Editing a nanobody against a bacterial MoaF-like protein

The starting design was a 121-residue nanobody set against the strands of a bacterial MoaF-like domain-containing protein, with its CDR3 loop making most of the contact. All structures and changes in binding described here were predicted, not measured. Residues are numbered sequentially along each chain, without an antibody numbering scheme.

Target sequence: MTEKDRKLILDGKTIDYTYEGGWRFKVLFYNGLAAYQFLGDDGETVSNSNEDIPYNSRIIRDDLYHVVWHEKNIGDLVSLVIDTEKNRIHSAALLDYRGSKPILHFESGDIHDFSDE

Starting nanobody sequence: QVQLQESGGGLVQPGGSLRLSCAASGRTSSIISMSWFRQAPGKEREFVATADWVTGDTFYADSVQGRFTVSRDNAKNTVYLQMNSLKPEDTAVYYCAIQLGGSPTPPIEYWGQGTQVTVSS

Structure prediction before any mutation:
Amino acid sequence: MTEKDRKLILDGKTIDYTYEGGWRFKVLFYNGLAAYQFLGDDGETVSNSNEDIPYNSRIIRDDLYHVVWHEKNIGDLVSLVIDTEKNRIHSAALLDYRGSKPILHFESGDIHDFSDE
Amino acid sequence: QVQLQESGGGLVQPGGSLRLSCAASGRTSSIISMSWFRQAPGKEREFVATADWVTGDTFYADSVQGRFTVSRDNAKNTVYLQMNSLKPEDTAVYYCAIQLGGSPTPPIEYWGQGTQVTVSS
């Protein structure tokens, strides 16, 4: 798989999901980039969002995706495994990795919607 | 990493005023909120006030409503707490807390070292 083909795997997809701890997010993939929004309890966008983040992805098998991106400016490395067969998402992220106490986010969640656009 | 620098604490007479400041530096893109908490000796830490960093909305504990005002300066990444009509029961160490967003992950919370406020005659 070429790098171009890898980036096109998720382009046009949107995922809406809630981590087991209750935090809800929406992620959009487009043109080899990712954008995300932190959603409130009612599904409305809260203040925290980002966009135009280059991502890498692969299909592990049908209905199972692996996505990684790096937010260098804030020192966050994000890895997501997206299981559309079971409607589960799995995060392994290293947050604030340049700080004195980096935080490992290792949490699963439930996918509410995985669709085009 | 983020660093929080609190200032403005001190000794004041009942009925007096103080203004606390907390400046955030370092990993400060995507601030969600900055808040004030306080802890008196022998008591649990309690919420005082918060400022939402995007909307500018403010929220207060009932015990300080009408006497304390939280405000922000986005350009300086600084939250302020104006404390008026101070009472002896306001005596506590006041802590600044920040919630930082980023990546589609839960917010990260950081705390300052605190600044002492003493209200006594």

In CDR3, S103 hydrogen-bonded to the target's Y36, E71 and D76. P104 lay against the target's F25, V27, Y36 and W69, with a backbone hydrogen bond to Y19. The binder's T105 to I108 covered the target's Y19, W23, F38, L95, I103 and H105, and Y110 hydrogen-bonded to its D96. From CDR1, R27 formed a salt bridge with the target's D76, and I32 touched its F38.

The first mutant, G102R+S103V, behaved in the prediction as a severely compromised binder and was dropped. The binder's G102 had only grazed the target, while S103 had bonded through its hydroxyl to the target's E71 and D76. Valine cannot make those bonds, which may explain the loss, but the mutant had no reliable pose to inspect and neither edit was isolated.

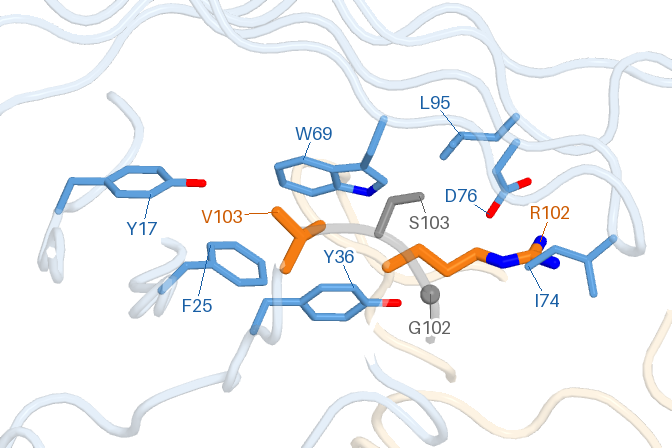
G102R+S103V near the target's Y36, I74 and D76, with old side chains in gray, new ones in orange and target residues in blue. Here and below, any dashes link polar atoms that lie close in one sampled model; the discussion ignores those that don't recur across predictions.

For G101S+P106F, the predicted outcome was a loss of affinity, so the starting design stayed. In CDR3, S101 made little more contact than the glycine had. F106 kept the target's W23 and H105 and reached L95 and I103, but gave up the proline's contact with Y19. Reaching more residues was evidently not enough, although either edit could have been responsible.

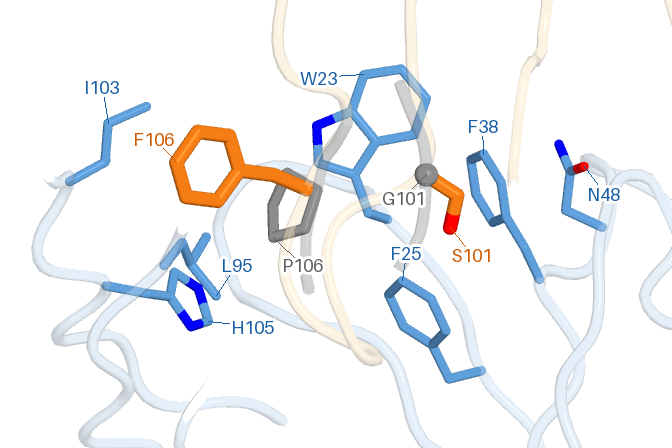
G101S+P106F with the target's W23, F38, L95, I103 and H105.

The predicted effect of G101I+G102R was stronger binding, and it became the best design so far. Both CDR3 glycines had made scant contact. I101 now rested on the target's F25 and F38, aromatic rings that suit a branched hydrocarbon. R102 formed salt bridges with the target's D76 and D96, taking over D76 from the binder's R27, and added hydrogen bonds to Y36 and the I74 backbone. Both edits plausibly helped. Since R102 was acceptable here, suspicion for the first mutant shifted toward S103V.

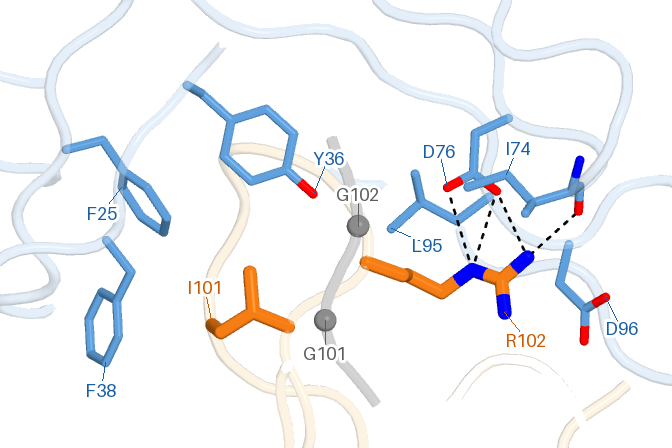
G101I+G102R with the target's F25, F38, D76 and D96.

Mutant P106L was modelled as a binder equivalent to the best design so far and was not kept. The proline had touched the target's Y19, W23 and H105, whereas leucine held only H105, and the neighbouring P107 picked up the target's F38. This CDR3 position apparently had some latitude.

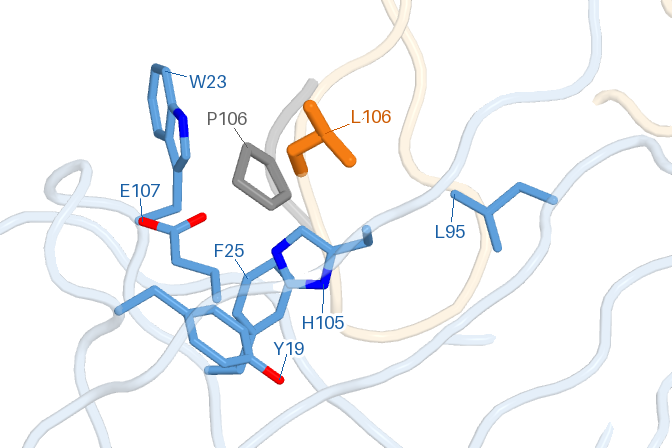
P106L with the target's Y19, W23 and H105.

For R102H, the prediction was essentially no change in affinity, and arginine stayed. Histidine lost the salt bridges to the target's D76 and D96, but it hydrogen-bonded to D76, leaned on I74 and kept the backbone bond to Y36. This suggested that a polar side chain able to engage D76 could do the job without a full positive charge.

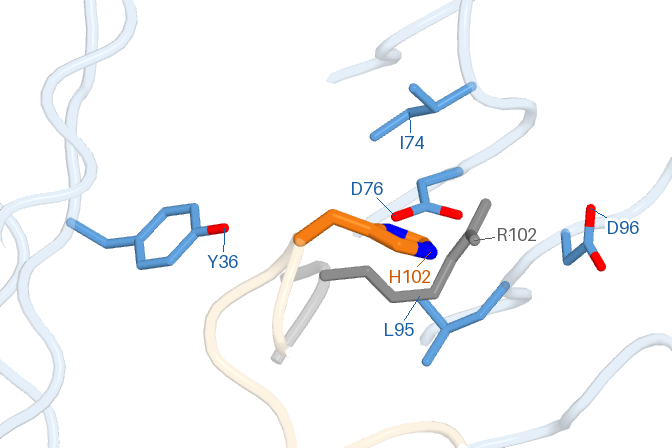
R102H with the target's Y36, I74, D76 and D96.

R102S+S103R was expected to weaken binding and was set aside. The pair moved the arginine one place along CDR3. S102 retained only the backbone bond to the target's Y36. R103 formed a salt bridge with the target's D76 and touched V78, but the serine's hydrogen bond to E71 was gone. A positive charge near D76 therefore seemed insufficient to replace the earlier arrangement.

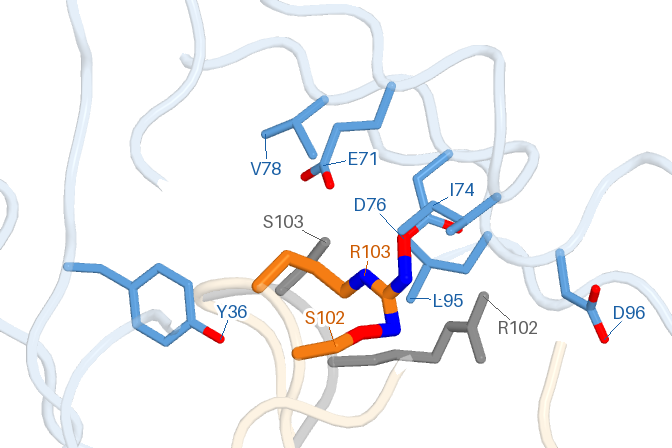
R102S+S103R with the target's E71, D76, V78 and D96.

Mutant Y110M was predicted to bind about as well as the best design so far and was not adopted. The tyrosine, late in CDR3, had hydrogen-bonded to the target's D96, and methionine found no lasting contact. That bond appeared dispensable, perhaps because the binder's R102 already paired with D96.

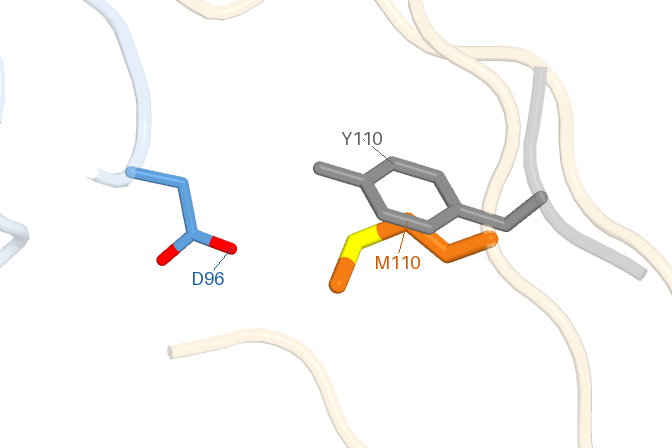
Y110M with the target's D96.

For R102Y+S103L, the predicted outcome was a large loss of affinity, and it was discarded. The edits removed the CDR3 side chains that had bonded to the target's E71, D76 and D96. No trustworthy pose emerged, so the new contacts were unknown. Bulky, uncharged replacements may have left those acidic groups without partners.

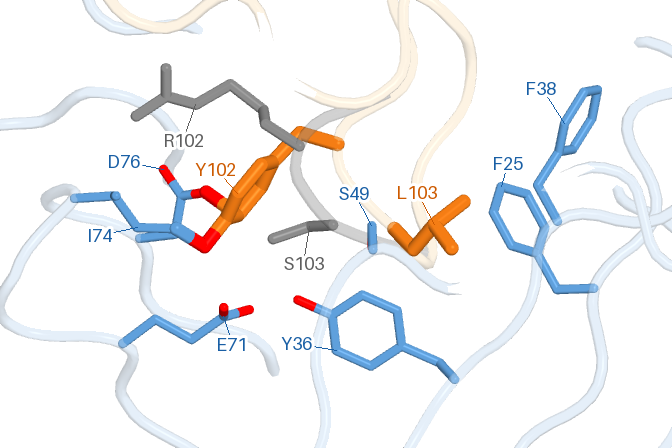
R102Y+S103L with the target's Y36, E71, I74 and D76.

The computed effect of R102Y+Y110W was weaker binding, so it too was dropped. Y102 kept the backbone bond to the target's Y36 but none of the arginine's side-chain contacts, and W110 only brushed the target's D96 where tyrosine had bonded to it. Because Y110M had shed that bond without evident cost, position 102 was the likelier cause.

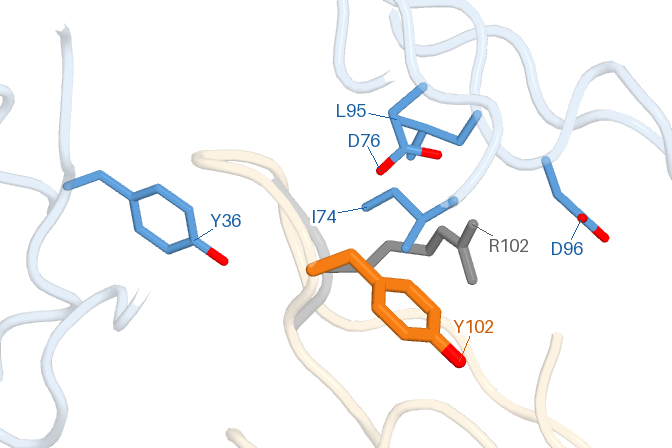
R102Y with the target's Y36, I74, D76 and D96.

Mutant S30T behaved in the prediction as an improved binder and became the best design so far. This CDR1 serine had hovered near the target's S47 and N48. Threonine hydrogen-bonded to S47 and packed against it, its extra methyl group perhaps holding the hydroxyl in place. Elsewhere, the binder's I101 reached the target's W23 and R27 paired with the target's E71, so some of the benefit may have been indirect.

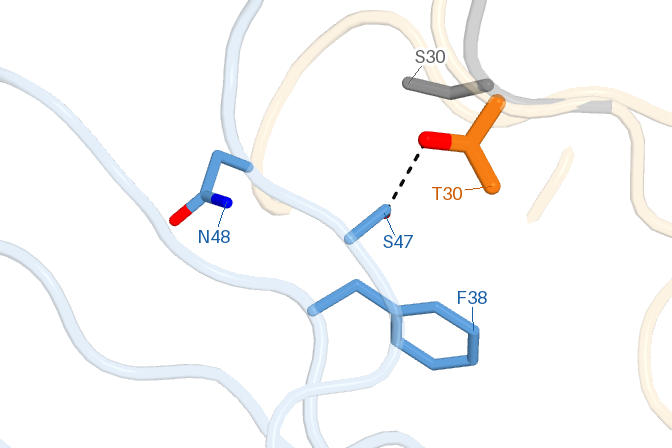
S30T with the target's F38, S47 and N48.

For V54Y+R102W, the prediction was a steep loss of affinity, and it was not kept. In CDR2, Y54 touched the target's V46 just as valine had. W102 lay against the target's L95, D96 and I103, but lost the salt bridges to D76 and D96. The binder's T30 also came away from the target's S47. Nonpolar contact seemed a poor exchange for these polar bonds, though the tyrosine may have shared the blame.

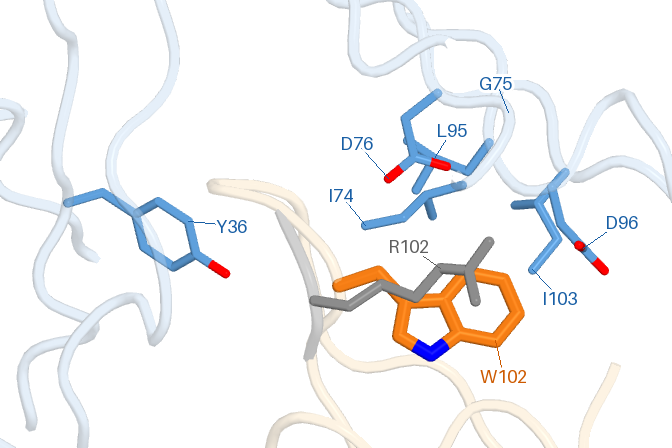
R102W with the target's D76, L95, D96 and I103.

R102F was expected to make binding weaker, and arginine again stayed. Phenylalanine preserved only the backbone bond to the target's Y36, losing I74, D76 and D96. As a lone edit, it showed that the side chain at binder position 102 mattered. Read alongside R102H, it suggested that a ring was acceptable there if it could hydrogen-bond to D76.

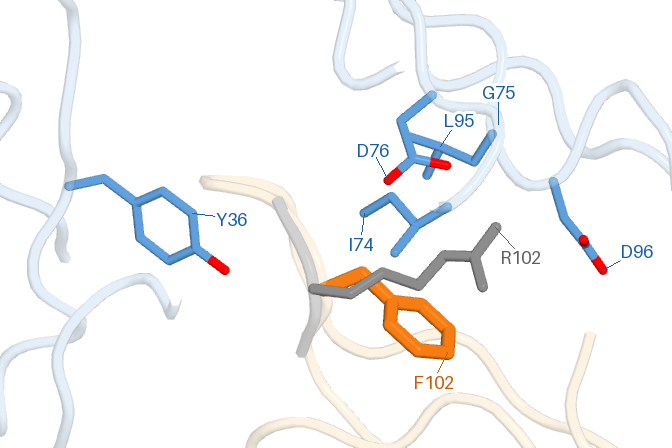
R102F with the target's Y36, I74, D76 and D96.

Mutant I32P+S103T was modelled as a badly compromised binder and was discarded. In CDR1, P32 kept the isoleucine's contact with the target's F38 but lost W23. T103 touched the target's V78 and, despite having a hydroxyl, no longer bonded to D76. Its methyl group may have turned that hydroxyl away, or the proline may have distorted CDR1, and the pair could not distinguish these explanations.

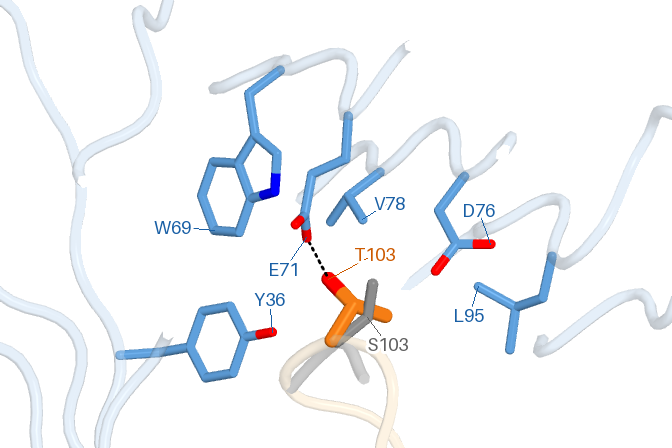
S103T with the target's Y36, E71, D76 and V78.

For R27N+P107G, the predicted outcome was a loss of affinity, and neither edit was carried forward. In CDR1, N27 still touched the target's I74 but could not maintain the arginine's salt bridges to E51 and E71. In CDR3, G107 all but lost the target's W23, on which the proline had rested. Glycine could also have loosened the loop, so lost charge, packing and rigidity were all possible causes.

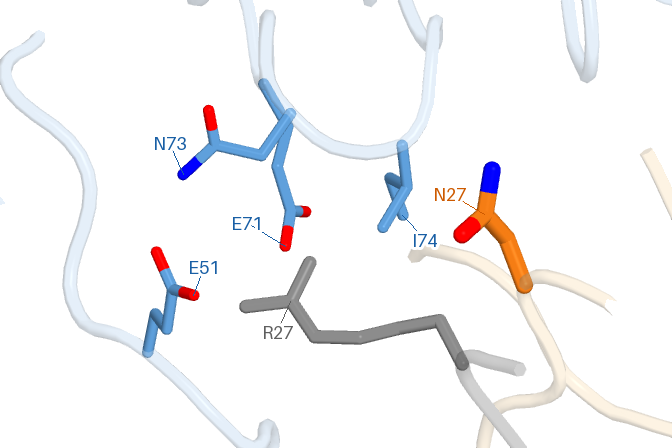
R27N with the target's E51, E71 and I74.

The predicted effect of S29K+P104I was much weaker binding, and it was dropped. In CDR1, K29 touched the target's N50, which serine had only skimmed. I104 kept the backbone bond to the target's Y19 and the packing on F25, Y36 and W69, trading V27 for V78 and L80. These contacts did not explain so large a loss. A branched side chain may have crowded the aromatic pocket, but the lysine was not ruled out.

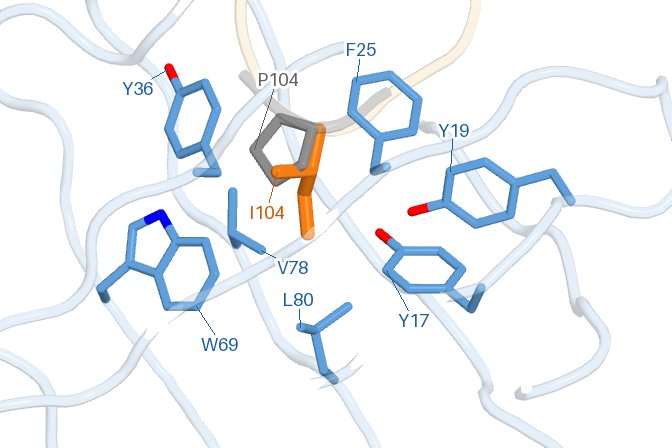
P104I with the target's Y19, F25, Y36, W69, V78 and L80.

Mutant T28V+S29F was predicted to be an improved binder and became the best design so far. In CDR1, V28 had no stable contact with the target, and neither had the threonine. F29 settled against the target's I74, a nonpolar partner that serine had not reached. That packing was the more obvious explanation, though the valine could have helped shape the loop. The gain came despite the binder's R27 losing its salt bridge to the target's E71.

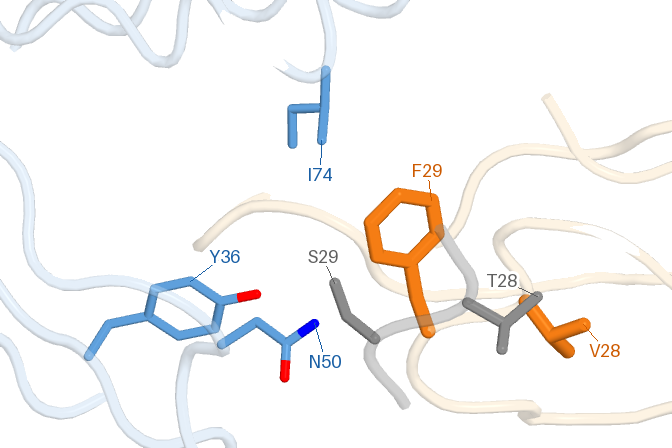
T28V+S29F with the target's Y36, N50 and I74.

For P104A+T105Y, the prediction was no appreciable change in affinity, and the pair was not adopted. A104 retained the proline's contacts except the target's V27. Y105 kept the threonine's contacts with the target's L95 and H105 and extended to Y19, A93 and E107. The binder's S103 switched its hydrogen bond from the target's D76 to W69 and E71. Both edits may have been neutral, or a gain from one may have offset a loss from the other.

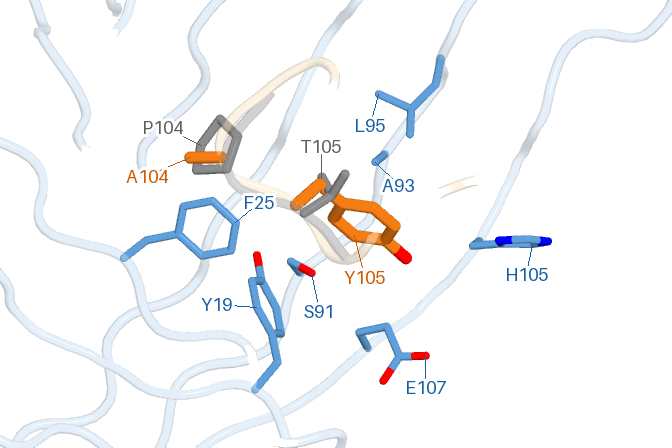
P104A+T105Y with the target's Y19, F25, A93, L95, H105 and E107.

F29Y+T105S was expected to weaken binding sharply and was discarded. Y29 touched the target's I74 as phenylalanine had. S105 kept the target's H105 but lost L95, and the binder's I101 slipped off the target's W23. Both threonine and tyrosine at position 105 had covered L95, so that packing may have mattered, although such modest contact changes hardly accounted for the size of the drop.

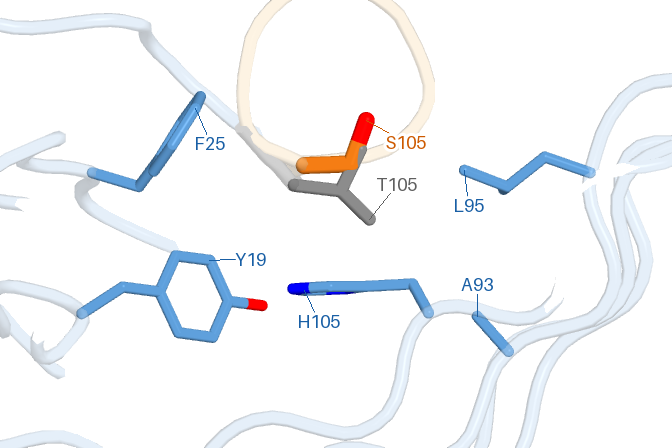
T105S with the target's Y19, L95 and H105.

The best design overall carried T28V+S29F+S30T+G101I+G102R. It was predicted to bind far better than the starting design, and its interface was modelled with confidence.

Final nanobody sequence: QVQLQESGGGLVQPGGSLRLSCAASGRVFTIISMSWFRQAPGKEREFVATADWVTGDTFYADSVQGRFTVSRDNAKNTVYLQMNSLKPEDTAVYYCAIQLIRSPTPPIEYWGQGTQVTVSS

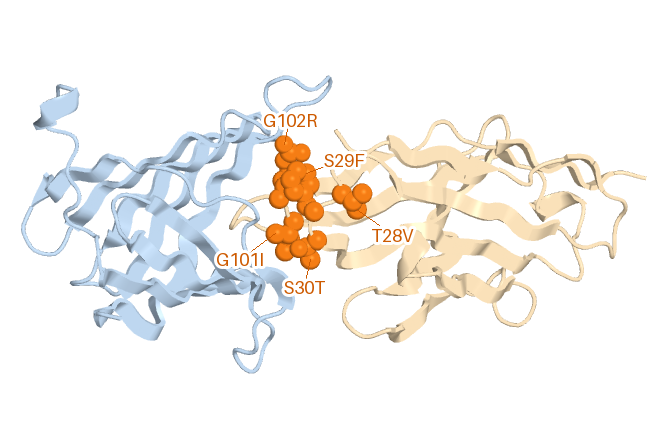
The final complex, with the target in pale blue, the binder in pale orange and side chains that differ from the start as orange spheres.

Taken together, the predictions favored a CDR3 that matched both the aromatic and the acidic parts of this target. On the aromatic side, they favored a nonpolar residue such as isoleucine at binder position 101, against the target's W23, F25 and F38, and a compact proline, or possibly alanine, at 104, among its F25, Y36 and W69. Binder position 105 seemed to need enough bulk to cover the target's L95. On the acidic side, they favored arginine or histidine at 102 to engage the target's D76, with serine beside it at 103. In CDR1, they favored threonine at 30 against the target's S47 and, in company with V28, phenylalanine at 29 against its I74. Binder positions 106 and 110 tolerated leucine and methionine respectively.

The predictions disfavored phenylalanine at binder position 102, and probably tyrosine, tryptophan and serine as well. Every replacement of the binder's S103 accompanied a predicted loss, as did I32P, P104I, T105S and P107G. Each of these came with a second edit, so they were grounds for caution rather than individual verdicts.